# Mutational analysis of a minibinder designed against CtsR

The target is the bacterial transcriptional regulator CtsR.

Target sequence: MNISNNIAAIILEMLERDGMTEIQRNVLAQTLGCVPSQINYVIASRFTPEHGYIVESRRGGGGYIRISRIKLGGSALLMHAVNSIGSAIDERSCRAHILNLHDSNALQPQAARLMLAATADGALREVPPASRDAVRAAVFKNMLLCAVNQQQTQTEV

Starting binder sequence: SPIRRAAFEFLARKLEAYFREAVEIGFDPRSDISDMQVAEVKAKAMRQFLKKHPEAAPEKIAVFELAFAEARRLRRRYYREYLRRQ

All structures and mutation effects described here are computational predictions, not measurements.

Mutant 1. Y18V with I25V, both in the binder's first helix, is expected to hurt greatly, so the starting design remains the parent. Tyr18 packs against and hydrogen-bonds to target Asp103, whereas Val18 makes no lasting contact. Val25 keeps the target partners of Ile25: His102, Pro109, Ala112 and Arg113. Losing the tyrosine is thus the likelier cause, although binder Glu21 also loses its contact with target His102.

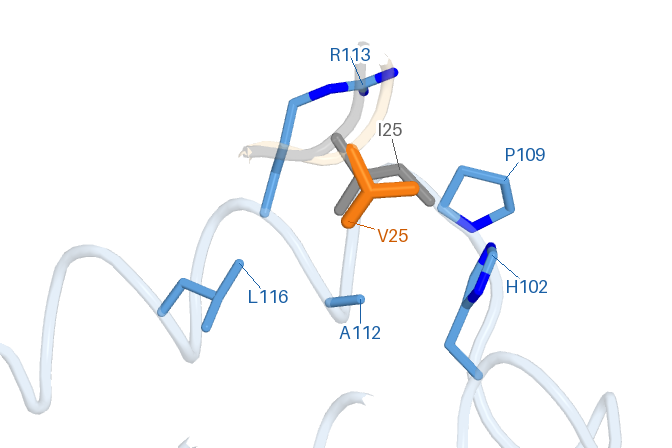
I25V beside target His102, Pro109, Ala112 and Arg113, with the old side chain gray, the new one orange and target residues blue. Here and below, any dashes link polar atoms that lie close in one sampled model; only those that persist from model to model count as bonds in the text.

Mutant 2. E21Y with D32I is expected to hurt severely and is discarded. In the parent, Glu21 of helix 1 hydrogen-bonds to target His102, and loop residue Asp32 forms a salt bridge with target Arg95. Isoleucine cannot preserve that charge pair, but the mutant cannot be placed reliably on the target, leaving each mutation's share of the damage unknown.

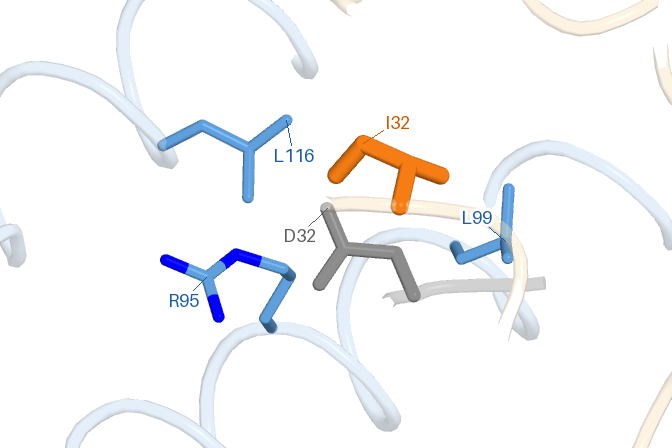
D32I with target Arg95, Leu99 and Leu116.

Mutant 3. A22K with R47S is expected to help, and this mutant becomes the parent. Ala22 in helix 1 has no stable partner, whereas Lys22 lies against target Leu99, hydrogen-bonds to His102 and forms a salt bridge with Asp103. Lysine's hydrocarbon stem and charged tip appear well matched to this mixed surface. In helix 2, Ser47 rests on target Glu16, which Arg47 only grazes, and binder Ala39, Glu40 and Ala43 gain packing on target Ala9 or Leu12. Either mutation could supply the benefit.

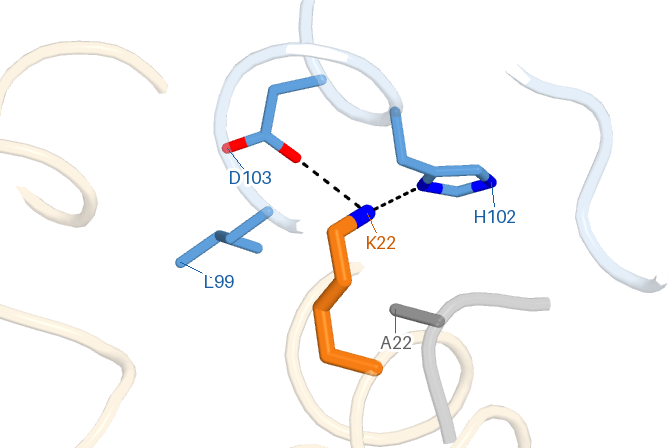
A22K with target Leu99, His102 and Asp103.

Mutant 4. Q37K and A43S, both in helix 2, are expected to make little difference and are not kept. Like Gln37, Lys37 contacts target Leu99 and Asn100, and it adds a salt bridge to Asp103. Ser43 sits against target Leu12 and Glu13 as alanine does. The extra charge pair may add little because binder Lys22 already engages the same aspartate.

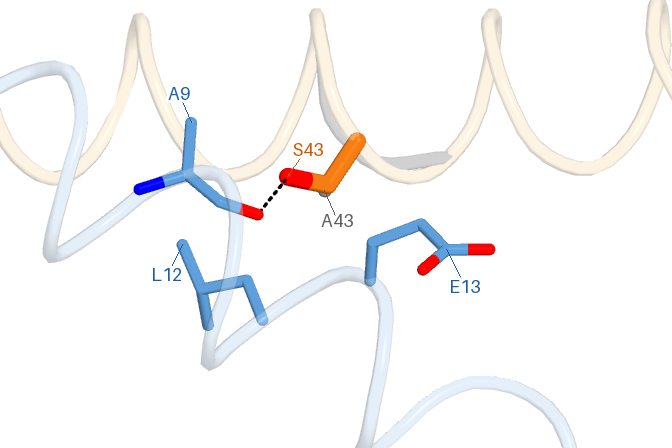
A43S with target Ala9, Leu12 and Glu13.

Mutant 5. The helix 1 pair K22L and E24Q is expected to be neutral, leaving the parent unchanged. Leu22 retains packing on target Leu99 but gives up the polar bonds to His102 and Asp103, while binder Glu21 regains a hydrogen bond to that histidine. Residue 24 only brushes target Arg113 in either form. The charge on Lys22 therefore seems replaceable, perhaps because its nonpolar contact matters more or because Glu21 compensates.

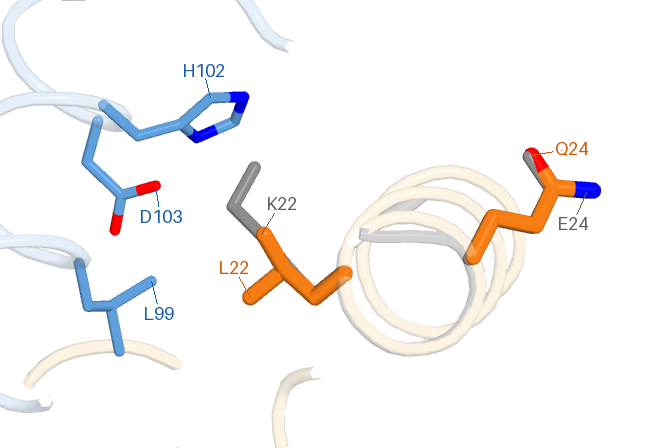
K22L and E24Q with target Leu99, His102 and Asp103.

Mutant 6. Combining M36F with F68N is expected neither to help nor to hurt, and the parent stands. In helix 2, Phe36 covers the same target patch as Met36 (Leu12, Arg46, Phe47 and Tyr53) and also reaches Ala8. In helix 3, Asn68 trades packing on target Asn2 and Asn5 for a hydrogen bond to Asn6. Binder Asp35 loses its hydrogen bond to target Asn5. The patch around position 36 appears to accept a bulkier hydrophobic group.

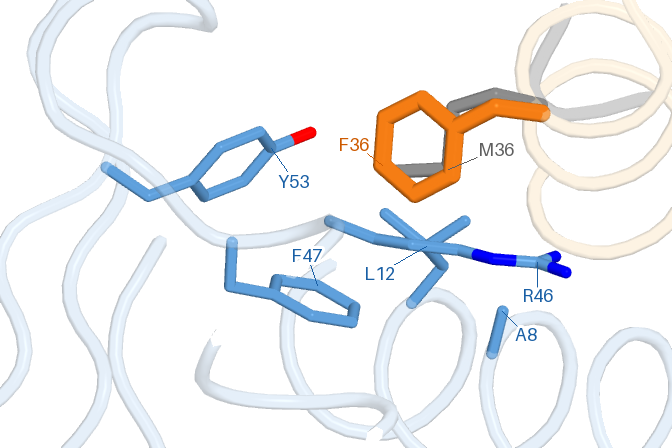
M36F with target Ala8, Leu12, Arg46, Phe47 and Tyr53.

Mutant 7. Y18H with K60E is expected to hurt substantially and is dropped. His18 scarcely reaches target Asp103, losing the tyrosine's hydrogen bond. In helix 3, Lys60 packs on target Ile10 and pairs with Glu13, but Glu60 holds neither contact. Binder Glu65 also ends up near target Glu13. Both the shorter ring at 18 and negative charge facing an acidic surface are plausible causes.

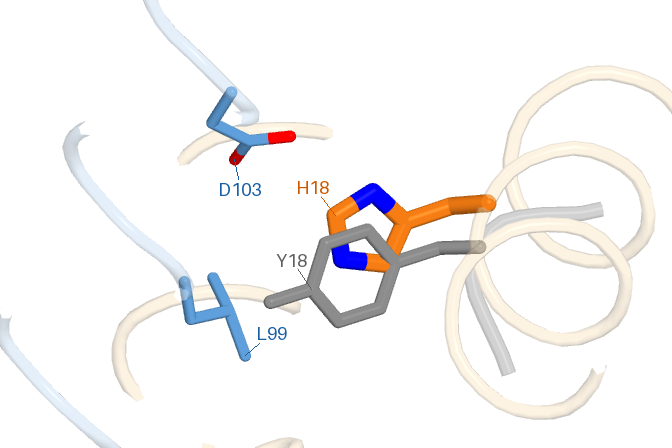
Y18H with target Leu99 and Asp103.

Mutant 8. I25N and E40L together are expected to hurt, and neither is retained. Asn25 keeps packing only on target Pro109, although it makes a backbone hydrogen bond with Arg113. The adjacent binder loop rearranges: Gly26 loses its bond to target Arg95, and Phe27 leaves target Ile98 for surface that Ile25 had covered. In helix 2, Leu40 still touches target Leu12 but cannot reproduce the hydrogen bond to Tyr53. Either site could account for the decline.

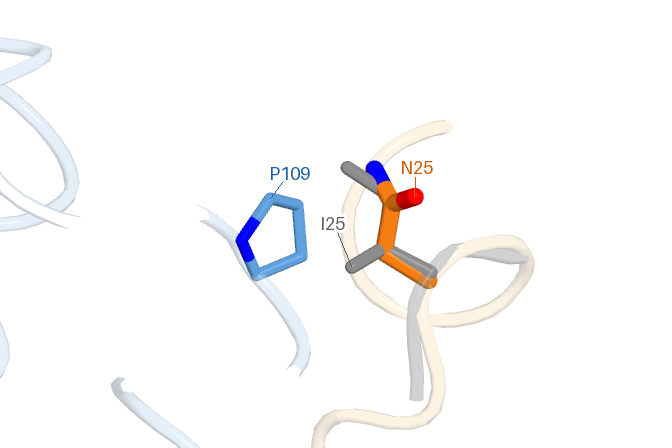
I25N near target Pro109, with the old binder superimposed on the new pose.

Mutant 9. Y18Q with F68M is expected to hurt markedly and is set aside. Gln18 makes only marginal contact with target Asp103, and binder Lys22 loses its hydrogen bond to target His102. Met68 meets target Met1 instead of Asn2 and Asn5. Three different replacements of Tyr18 now coincide with large losses, suggesting that its long ring and hydroxyl matter, though each comes with a second mutation.

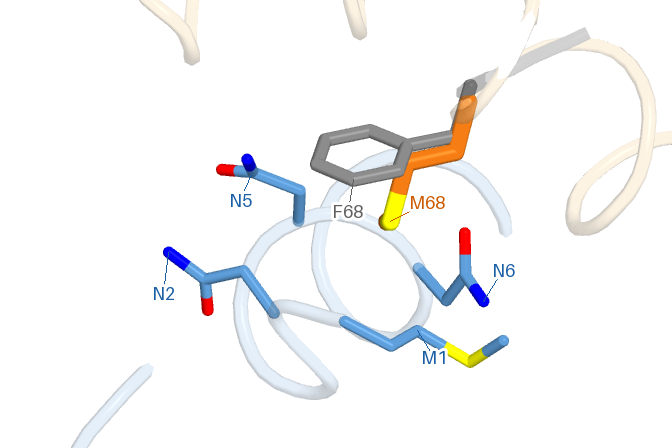
F68M with target Met1, Asn2, Asn5 and Asn6.

Mutant 10. Introducing F27Y and M36Y is expected to hurt greatly, so the parent is kept. Phe27 lies on the hydrophobic target residues Ile98, Leu99 and Leu116. Tyr27 loses the first of these and hydrogen-bonds to the target backbone at Arg95 and Leu99. Tyr36 bonds to target Tyr53 but no longer packs on Leu12 or Phe47. At both sites, satisfying a hydroxyl appears to cost nonpolar packing that the new bonds do not repay.

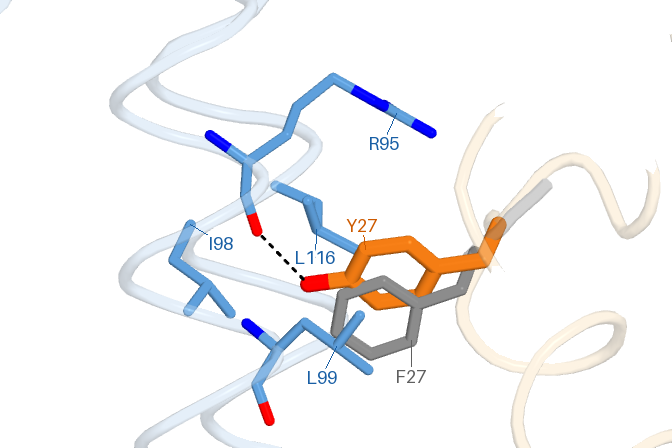
F27Y with target Arg95, Ile98, Leu99 and Leu116.

Mutant 11. K22D with F27L is expected to hurt severely and is not carried forward. No dependable binding arrangement emerges, so an explanation must rest on the parent's contacts. Asp22 would put a negative charge beside target Asp103, and Leu27 might cover target Ile98, Leu99 and Leu116 less fully than a phenyl ring does.

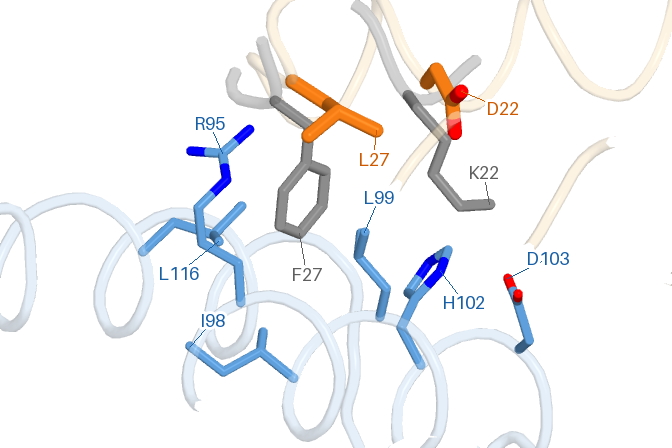
F27L and K22D with target Arg95, Ile98, Leu99, His102, Asp103 and Leu116.

Mutant 12. M36L and A39L are expected to have no appreciable effect and are not adopted. Leu36 retains target Leu12, Arg46 and Phe47 but not Tyr53. Leu39 adds target Leu12 to the alanine's contact with Ala9, while binder Ala43 and Met46, further along helix 2, lose packing. These gains and losses may cancel.

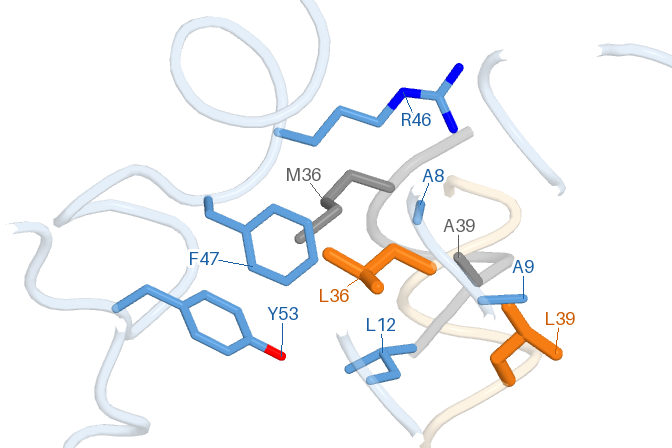
M36L and A39L with target Ala8, Ala9, Leu12, Arg46, Phe47 and Tyr53.

Mutant 13. E24D with I25G is expected to hurt badly, and the parent stays. Asp24 loses a marginal contact with target Arg113. Gly25 makes a backbone hydrogen bond to that arginine but has no side chain to replace the isoleucine's packing. Binder Gly26 and Phe27 lose the same contacts as in mutant 8, which suggests that Ile25 both covers the target and positions the following loop.

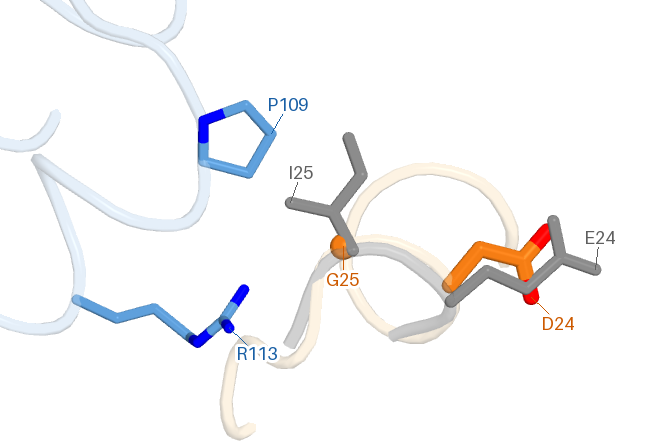
I25G and E24D near target Pro109 and Arg113, with the old binder superimposed on the new pose.

Mutant 14. S31E and K42L together are expected to help, and both pass into a new parent. Loop residue Ser31 has no persistent target contact, and Glu31 just reaches target Arg92. In helix 2, Lys42 skims target Ala9, whereas Leu42 has no regular partner. Binder Phe68 shifts from target Asn2 to Ala9. Attraction to the arginine or leucine's preference for helices may contribute, but the contacts do not clearly explain the gain.

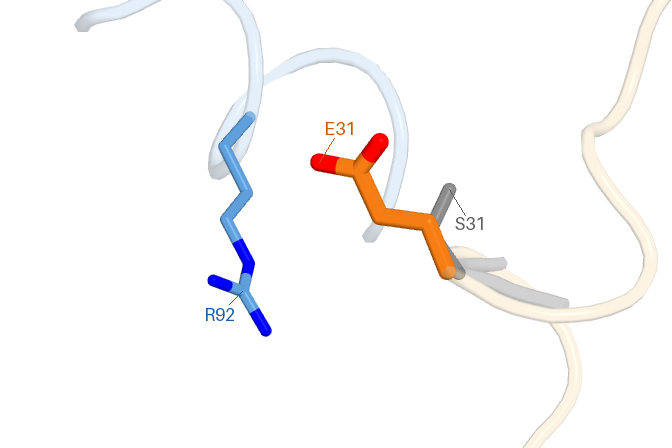
S31E with target Arg92.

Mutant 15. D32E with F64L is expected to hurt relative to the new parent and is rejected. Glu32 preserves the salt bridge to target Arg95 but loses the aspartate's packing against it. In helix 3, Leu64 touches target Ala9 and Ile10, as Phe64 does. Since the partners are unchanged, the cost may lie in a looser fit of the longer acid or the smaller hydrophobic group.

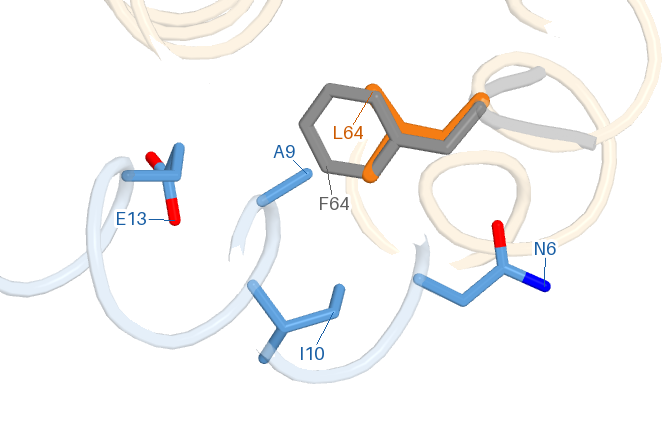
F64L with target Asn6, Ala9, Ile10 and Glu13.

Mutant 16. The helix 2 mutations A39Y and K44L are expected to hurt and are left out. Ala39 sits against target Ala9, whereas Tyr39 packs on and hydrogen-bonds to target Asn5, which binder Asp35 ceases to contact. Leu44 keeps the lysine's packing on target Glu16 but removes a positive charge beside it. The tyrosine may be too bulky for the alanine's site, though the lost charge could also matter.

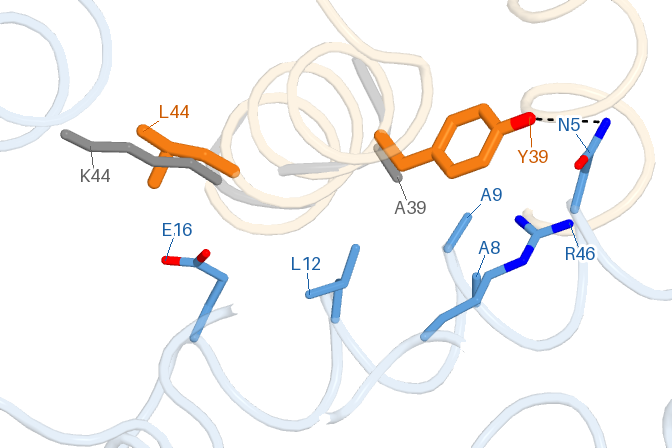
A39Y and K44L with target Asn5, Ala9, Leu12 and Glu16.

Mutant 17. A43H with F68L is expected to hurt greatly and is discarded. Ala43 fits against target Leu12 and Glu13, but His43 makes only glancing contact with Glu16. Leu68 loses the phenylalanine's packing on target Asn5 and Ala9. Binder Asp35, Ala39 and Lys44 also lose packing, consistent with a large residue at 43 prying helix 2 away, although the two mutations are not separated.

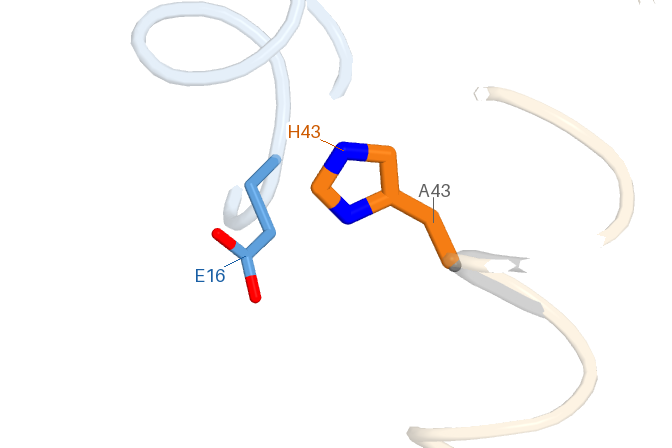
A43H near target Glu16, with the old binder superimposed on the new pose.

The best design overall is mutant 14, which carries A22K, S31E, K42L and R47S. It is predicted to be a large improvement on the starting design, and its interface is modelled with confidence.

Final binder sequence: SPIRRAAFEFLARKLEAYFREKVEIGFDPREDISDMQVAEVLAKAMSQFLKKHPEAAPEKIAVFELAFAEARRLRRRYYREYLRRQ

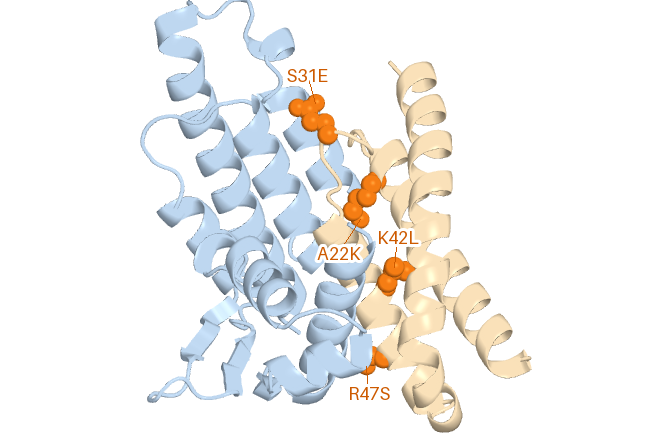
The final complex, with the target pale blue, the binder pale orange and side chains that differ from the start shown as orange spheres.

The predictions favor a binder that covers two regions of CtsR, although conclusions about single positions are inferred from paired mutations. On the first region, helix 1 and its loop supply a tyrosine at 18 for target Asp103, a branched hydrophobic residue at 25 for target His102, Pro109, Ala112 and Arg113, and a phenylalanine at 27 for target Ile98, Leu99 and Leu116. Aspartate at 32 suits target Arg95, and either lysine or leucine at 22 reaches target Leu99.

On the second region, helices 2 and 3 do best with methionine, leucine or phenylalanine at 36 against target Leu12 and Phe47, glutamate at 40 for target Tyr53, and a small residue at 43. Lysine at 60 complements target Glu13, while phenylalanines at 64 and 68 cover the surface around target Ala9, with 68 apparently open to some substitution. Binder Glu31, Leu42 and Ser47 accompany improvements without individually established roles.

The predictions disfavor replacing Tyr18, stripping the hydrophobic side chain from 25, adding hydroxyls at 27 and 36, placing acids at 22 or 60, and putting rings at 39 or 43. New hydrogen bonds gained at the expense of nonpolar packing are generally not expected to help.